The target is an archaeal protein containing a DUF5611 domain.

Target sequence: MREYRFKRGFKPTAERLEEMLNKHFGGFEVEGEYYVVKNFGAIEVLRLKLENKRLYAESKTRLTNDETALKTLKTYNKFLEELTGYTAKERQKLMKKEIEGKD

The binder is a nanobody, starting from this sequence: QVQLVETGGGLVQPGGSLRLSCTASGYSPLSGDMNWVRQAPGKGLEWLSGINLLQGTTYYVDSVKGRFTISRDNAKNTLYLQMNSLQPDDTAVYFCARASRSTTNVEEFDYWGQGTQVTVSS

This is the structural model for those sequences.
Amino acid sequence: MREYRFKRGFKPTAERLEEMLNKHFGGFEVEGEYYVVKNFGAIEVLRLKLENKRLYAESKTRLTNDETALKTLKTYNKFLEELTGYTAKERQKLMKKEIEGKD
Amino acid sequence: QVQLVETGGGLVQPGGSLRLSCTASGYSPLSGDMNWVRQAPGKGLEWLSGINLLQGTTYYVDSVKGRFTISRDNAKNTLYLQMNSLQPDDTAVYFCARASRSTTNVEEFDYWGQGTQVTVSS
């Protein structure tokens, strides 16, 4: 699972997660503590949960054409940006710092 | 058509480092996970590491955790494997590979590079 942090001012609440899932993916299912998006573009399944003020996500993807794959990536990145407040570029920088053991 | 090409293999001394590259063409950045697999002389295929292309999540077999690092450069459509603290039992042909769906099961991988030889010897 990948961990995503929320920028200051972006609250890690179920209400906001559900709102953003509806806005960007058109809905979700609930499976235990997970929110689940199925068969959206190149996403076969995306599972999300909120825990300890962090978003946790795992996904399985499938081979598609380039147009569908790029649209899926763009949708996922926009969803995360609006939910967490970090752009894709900022998230990459944060992930590199965690690997290198820096904040 | 999907094509995978590995480079960066060679001869190193024990304790040394190498960085392998895999250049991919003919599919999108989200076309399943990308993986590194190796085959030691006289042995079967061993899955080593994978990266989820949507999220960038990385996975490792326990024997390489802390020594090997998988990464990608989407602008160059290139996958990397940084290998540190190499030992003689890391000697193998190294492949990048993937399936049409996310998996770590090497028997399900449909697309393979030709492989690059890594030899760790004093």

The site on the target spans strands (including Arg2, Tyr4 and Ser59 to Thr61), a loop from Arg62 to Asn65, and helices carrying Asp66, Tyr76, Gln92 and Met95. Numbering is sequential along each chain, with no antibody scheme.

All structures here, and all verdicts on binding, are computed rather than measured. Each mutant is compared with the template, the best nanobody so far.

## Positions 53 and 55

What happens with alanine in place of Leu53 and aspartate in place of Gln55, both in CDR2? Predicted affinity increases greatly, and this mutant becomes the template.

Gln55 hydrogen-bonds to target Arg2, Ala57, Ser59 and Tyr76. Asp55 instead forms a salt bridge with Arg2, hydrogen-bonds to target Tyr4 and rests against Tyr76, so its charge seems well matched. Leu53 has no stable partner, while Ala53 grazes target Thr61 and Leu73. The nanobody also shifts, giving CDR1 new backbone bonds to target Thr61 and Thr64. Neither swap can take sole credit.

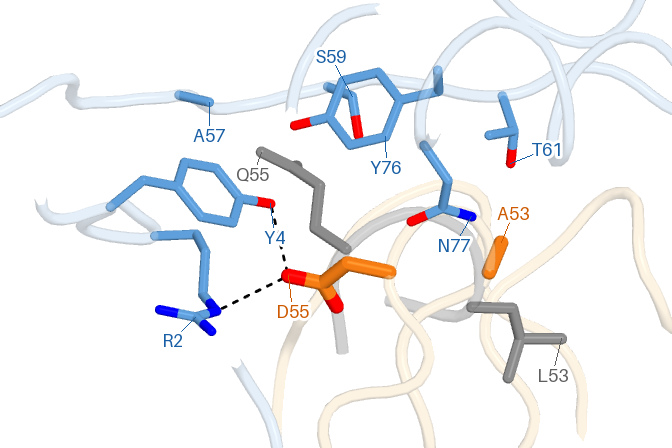
Alanine in place of Leu53 and aspartate in place of Gln55, with old side chains gray, new ones orange, and target residues including Arg2, Tyr4 and Tyr76 blue. These views use one predicted model apiece and draw its polar contacts as dashes; the text goes by what most predictions agree on, which may be fewer bonds.

## Position 99

How does leucine fare in place of Ala99 in CDR3? It is computed to be very unfavorable. Ala99 only brushes target Thr61, and the mutant cannot be placed reliably on the target. Extra bulk may disturb CDR3, but the contacts do not settle the cause.

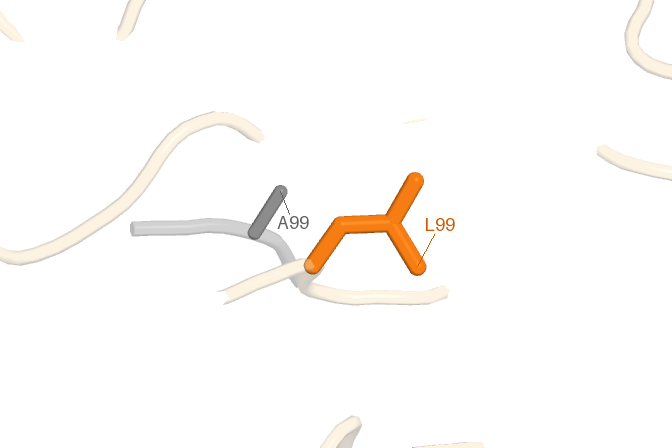
Leucine in place of Ala99, laid onto the template's pose, with no target residue near enough to draw.

## Position 102

What does proline do in place of Ser102 in CDR3? The mutant is predicted to bind better and becomes the template. In the shifted pose, Ser102 has no lasting contact. Pro102 lightly meets target Ser59, and binder Leu54 gains packing against target Thr61. Proline may help by stiffening the loop.

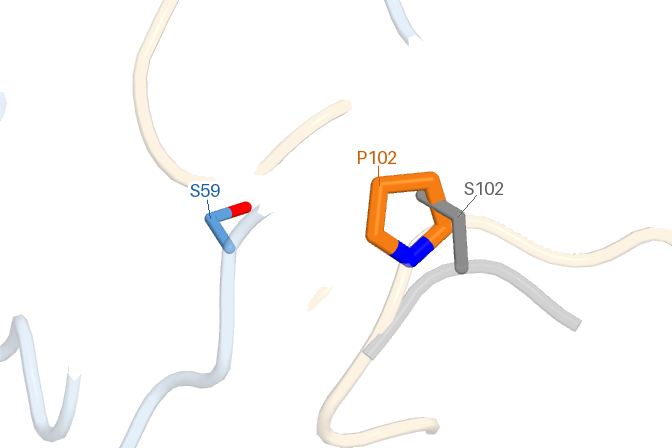
Proline in place of Ser102, beside target Ser59.

## Positions 32 and 102

What about lysine in place of Gly32 in CDR1, with leucine in place of Pro102? Predicted affinity decreases sharply. The original residues skim target Thr61 and Ser59, respectively, and no dependable pose emerges with their replacements. Crowding or a changed loop shape could be responsible.

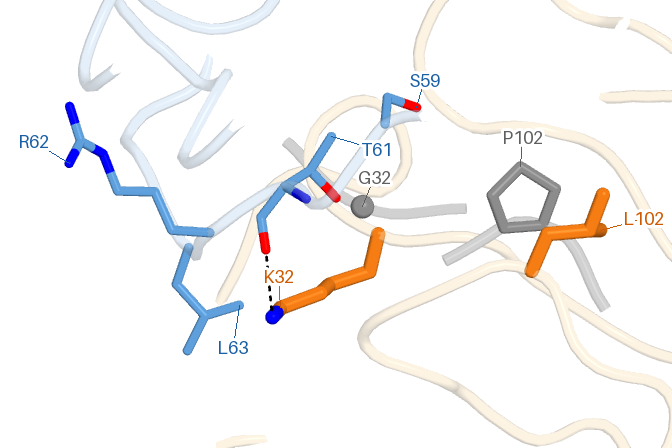
Lysine in place of Gly32 and leucine in place of Pro102, with target Ser59, Thr61, Arg62 and Leu63.

## Positions 32 and 59

How do aspartate in place of Gly32 and histidine in place of CDR2's Tyr59 perform? The pair is far inferior by the score. Tyr59 hydrogen-bonds to target Arg2 and lies against Met95, whereas the shorter histidine hardly reaches either. Asp32 makes only glancing contacts, and neighboring Ser31 loses its hold on target Leu63 and Thr64. Either loss could matter.

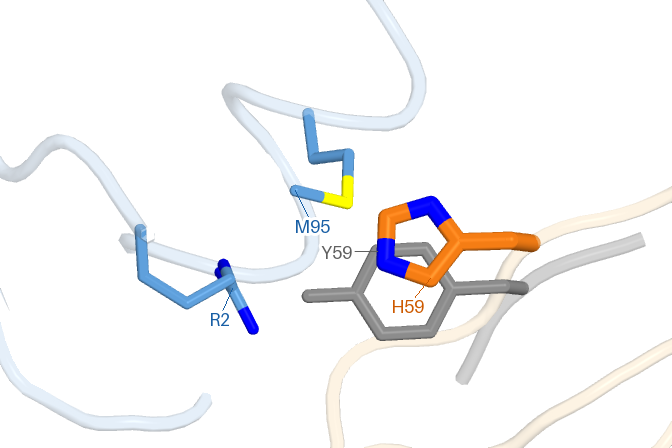
Histidine in place of Tyr59, with target Arg2 and Met95.

## Position 55

What follows from tryptophan in place of Asp55? The mutant is predicted to bind much worse, and its pose is uncertain. Tryptophan cannot form the salt bridge to target Arg2, and its rings may be too large for the space by Tyr4 and Tyr76.

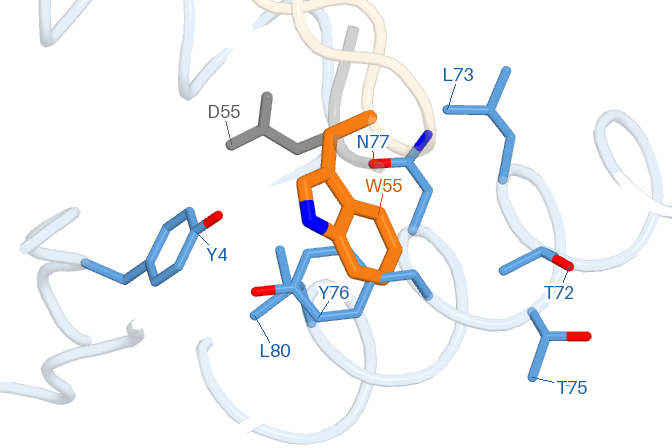
Tryptophan in place of Asp55, laid onto the template's pose near target Tyr4, Tyr76 and Asn77.

## Position 28

Does threonine in place of Ser28 in CDR1 make a difference? It is computed to be unfavorable. Ser28 bonds backbone to backbone with target Thr64, nestles against Asn65 and Asp66, and hydrogen-bonds to Asp66. Threonine keeps only the packing with Asp66, which suggests that its extra methyl group spoils a close fit.

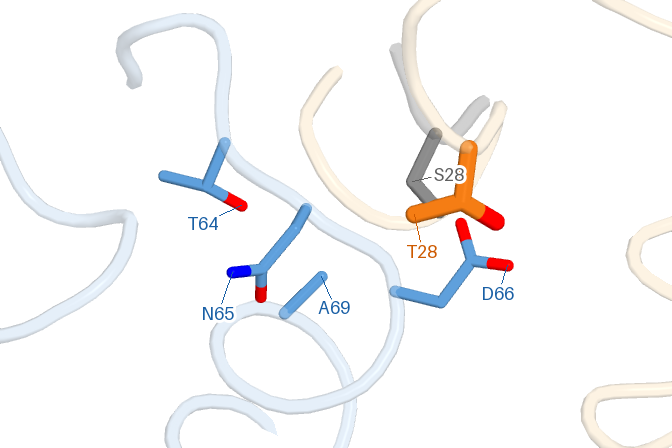
Threonine in place of Ser28, with target Thr64, Asn65 and Asp66.

## Position 53

What is the effect of methionine in place of Ala53? The swap is predicted to be very harmful. Alanine sits just within reach of target Thr61 and Leu73, and methionine yields no trustworthy pose. There is probably little room for a long side chain in this arrangement.

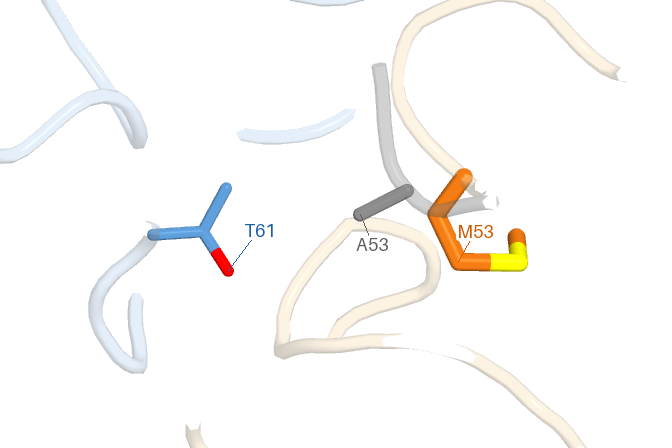
Methionine in place of Ala53, beside target Thr61.

## Positions 28 and 31

What if threonine in place of Ser28 comes with alanine in place of Ser31, also in CDR1? Predicted affinity decreases steeply. Ser31 normally packs against target Leu63 and Thr64 and hydrogen-bonds to the Thr64 backbone. Both replacements make only faint contacts, and other interactions go too, including binder Tyr59's bond to target Arg2.

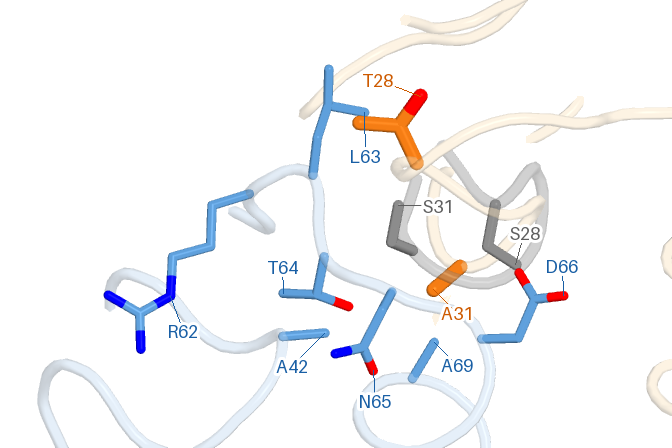
Threonine in place of Ser28 and alanine in place of Ser31, along target Arg62 to Asp66.

## Positions 28 and 59

Where does a mutant with arginine in place of Ser28 and isoleucine in place of Tyr59 stand? It is inferior by the score. Arg28 finds no steady partner to replace serine's contacts. Ile59 still leans on target Met95 but has no hydroxyl to offer Arg2, so both positions give up hydrogen bonds.

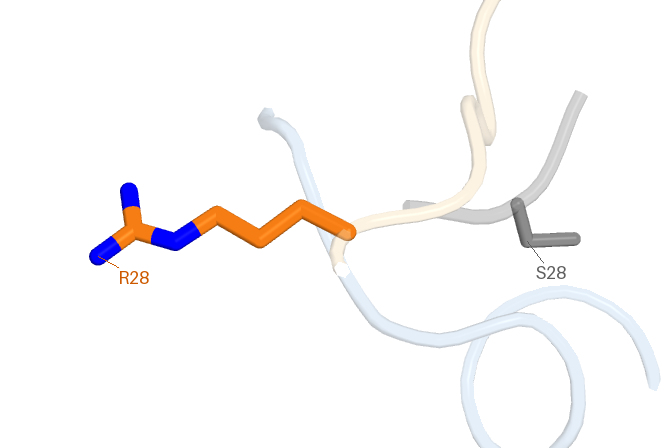
Arginine in place of Ser28, with the template laid onto the new pose and no target residue near enough to draw.

## Position 31

What does alanine in place of Ser31 do alone? It is computed to be strongly unfavorable. The backbone bond to target Thr61 survives, but the packing with Leu63 and Thr64 and the bond to the Thr64 backbone disappear. Since alanine lacks only serine's hydroxyl, that group appears to secure CDR1 against the target loop.

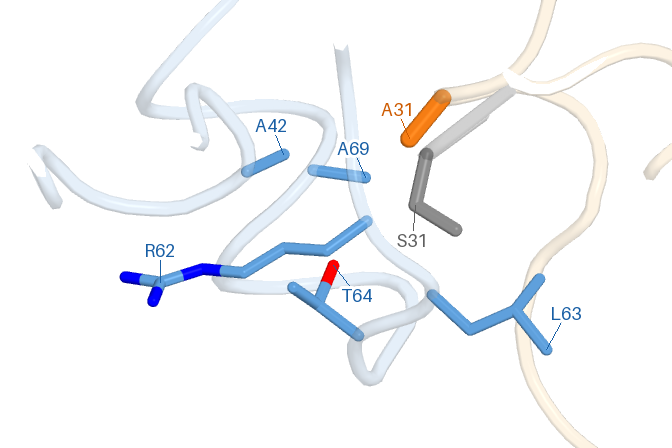
Alanine in place of Ser31, with target Arg62, Leu63 and Thr64.

## Positions 31 and 59

How about aspartate in place of Ser31 and methionine in place of Tyr59? This mutant is predicted to bind far worse, with no reliable pose. Both swaps remove hydroxyls, from residues that bond to target Thr64 and Arg2, respectively. Aspartate may also be costly to bury against the target loop.

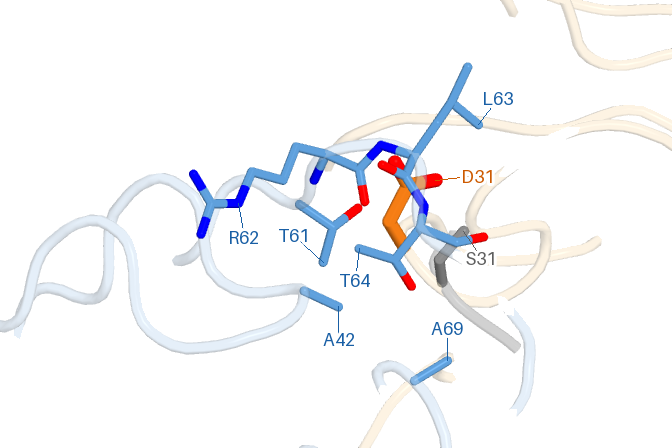
Aspartate in place of Ser31, laid onto the template's pose beside target Thr61 to Thr64.

## Positions 27 and 98

What comes of histidine in place of Tyr27 in CDR1 and glutamine in place of Arg98 in CDR3? Predicted affinity increases, and both swaps enter the template. His27 keeps tyrosine's packing with target Leu63 but not Thr64. Arg98 bonds to target Thr61 and presses on Leu63, while Gln98 merely brushes Leu63. These thinner contacts do not explain the gain.

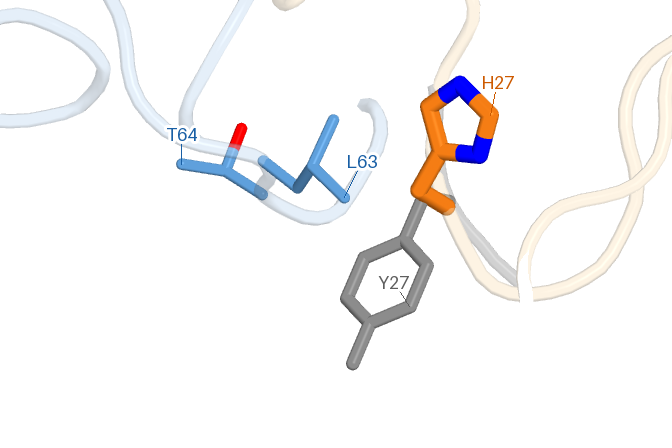
Histidine in place of Tyr27, with target Leu63 and Thr64.

## Positions 54 and 58

How does CDR2 respond to arginine in place of Leu54 and leucine in place of Thr58? The pair is predicted to be highly harmful and leaves the pose unresolved. Leu54 lies against target Ile43, Thr61 and Tyr76, a largely nonpolar patch that probably suits a charge poorly. Thr58 bonds to target Gln92 through both backbone and side chain, and leucine cannot supply the latter bond.

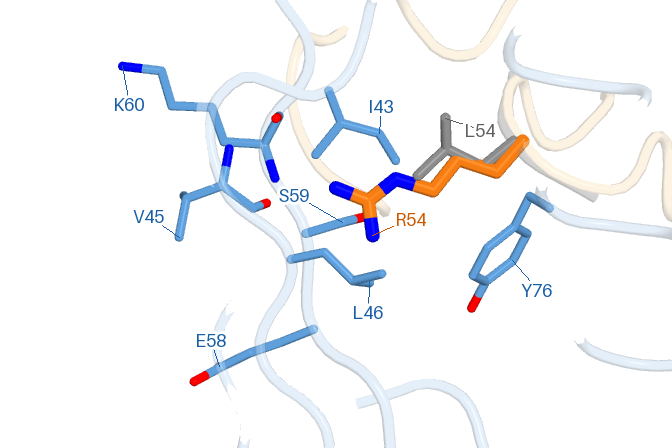
Arginine in place of Leu54, laid onto the template's pose near target Ile43, Ser59 and Tyr76.

## Positions 31 and 55

What results from leucine in place of Ser31 and threonine in place of Asp55? The mutant is greatly inferior by the score. Leu31 trades serine's contacts with target Leu63 and Thr64 for packing with Ala42, Ala69 and Leu73. Thr55 still touches target Arg2, without a salt bridge. The pose shifts, and new hydrogen bonds elsewhere apparently fail to compensate.

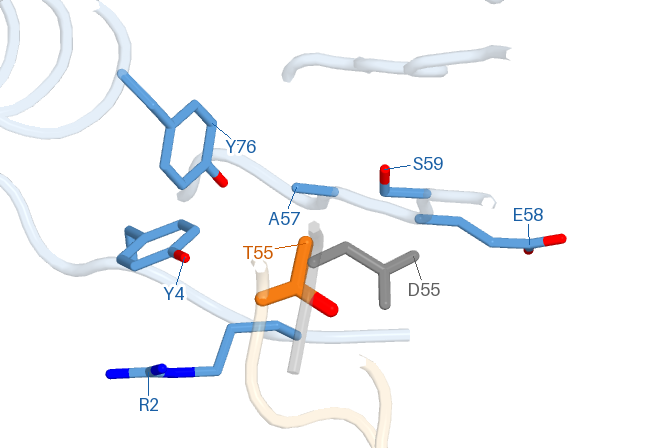
Threonine in place of Asp55, with the template laid onto the new pose near target Arg2, Tyr4 and Ala57.

## Positions 27 and 55

What happens with tyrosine back in place of His27 and glutamate in place of Asp55? Predicted affinity decreases greatly. Tyr27 lacks histidine's contact with target Leu63. Glu55 forms salt bridges with target Arg2 and Arg91 but loses the hydrogen bond to Tyr4. The nanobody moves, and its Tyr59 no longer bonds to target Arg2. The longer acid may displace CDR2, though its effect is not isolated.

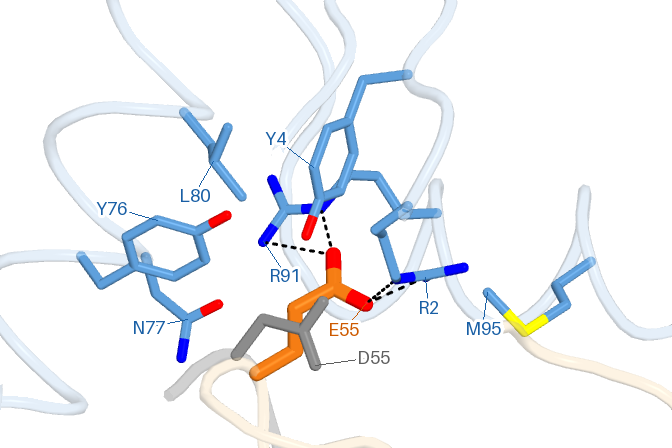
Glutamate in place of Asp55, with target Arg2, Tyr4 and Arg91.

## Positions 53 and 55 again

How do leucine in place of Ala53 and tyrosine in place of Asp55 fare? They are computed to be very unfavorable, and no convincing pose is found. Tyrosine removes the charge that pairs with target Arg2, while leucine adds bulk near target Thr61 and Leu73. Both may repeat the difficulties of the earlier large side chains here.

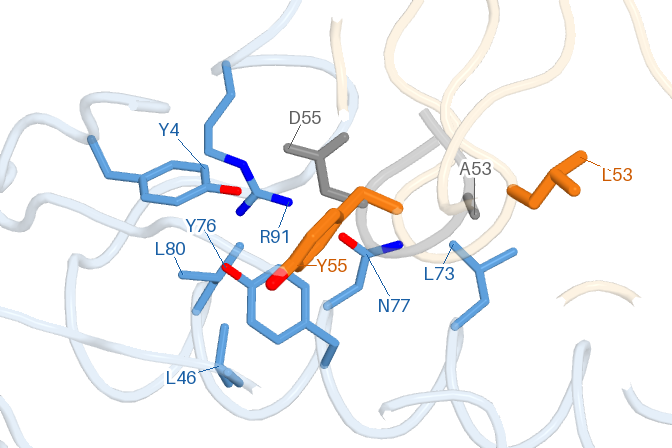
Leucine in place of Ala53 and tyrosine in place of Asp55, laid onto the template's pose near target Tyr4, Leu73 and Tyr76.

## What the predictions favor

The best design carries Ala53, Asp55, Pro102, His27 and Gln98. It is predicted to bind far better than the start, and its interface is modelled with confidence.

Its sequence: QVQLVETGGGLVQPGGSLRLSCTASGHSPLSGDMNWVRQAPGKGLEWLSGINALDGTTYYVDSVKGRFTISRDNAKNTLYLQMNSLQPDDTAVYFCAQASRPTTNVEEFDYWGQGTQVTVSS

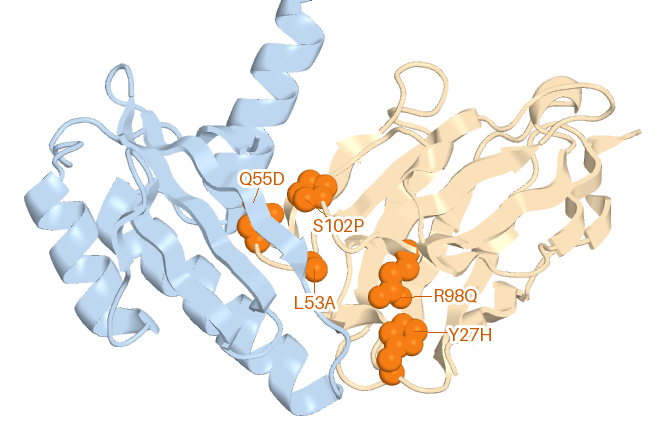
The whole final complex, with the target pale blue, the binder pale orange and side chains that differ from the start as orange spheres.

In CDR1, the predictions favor small hydrogen-bonding serines at 28 and 31, fitted along target Thr61 to Asp66. In CDR2, they favor a small residue at 53 and a short acid at 55, facing target Arg2 and Tyr4. Nonpolar Leu54 and hydroxyl-bearing Thr58 and Tyr59 also carry the interface, although they are changed only in paired swaps.

In CDR3, Ser100 pairs its backbone with target Thr61, and the predictions prefer alanine at 99 and proline at 102. Binder His27 and Gln98 are favored as a pair.

The predictions argue against added bulk at binder positions 53, 55 and 99, and probably 32, and against giving up the serines' hydrogen bonds to the target loop, even through a swap that looks conservative.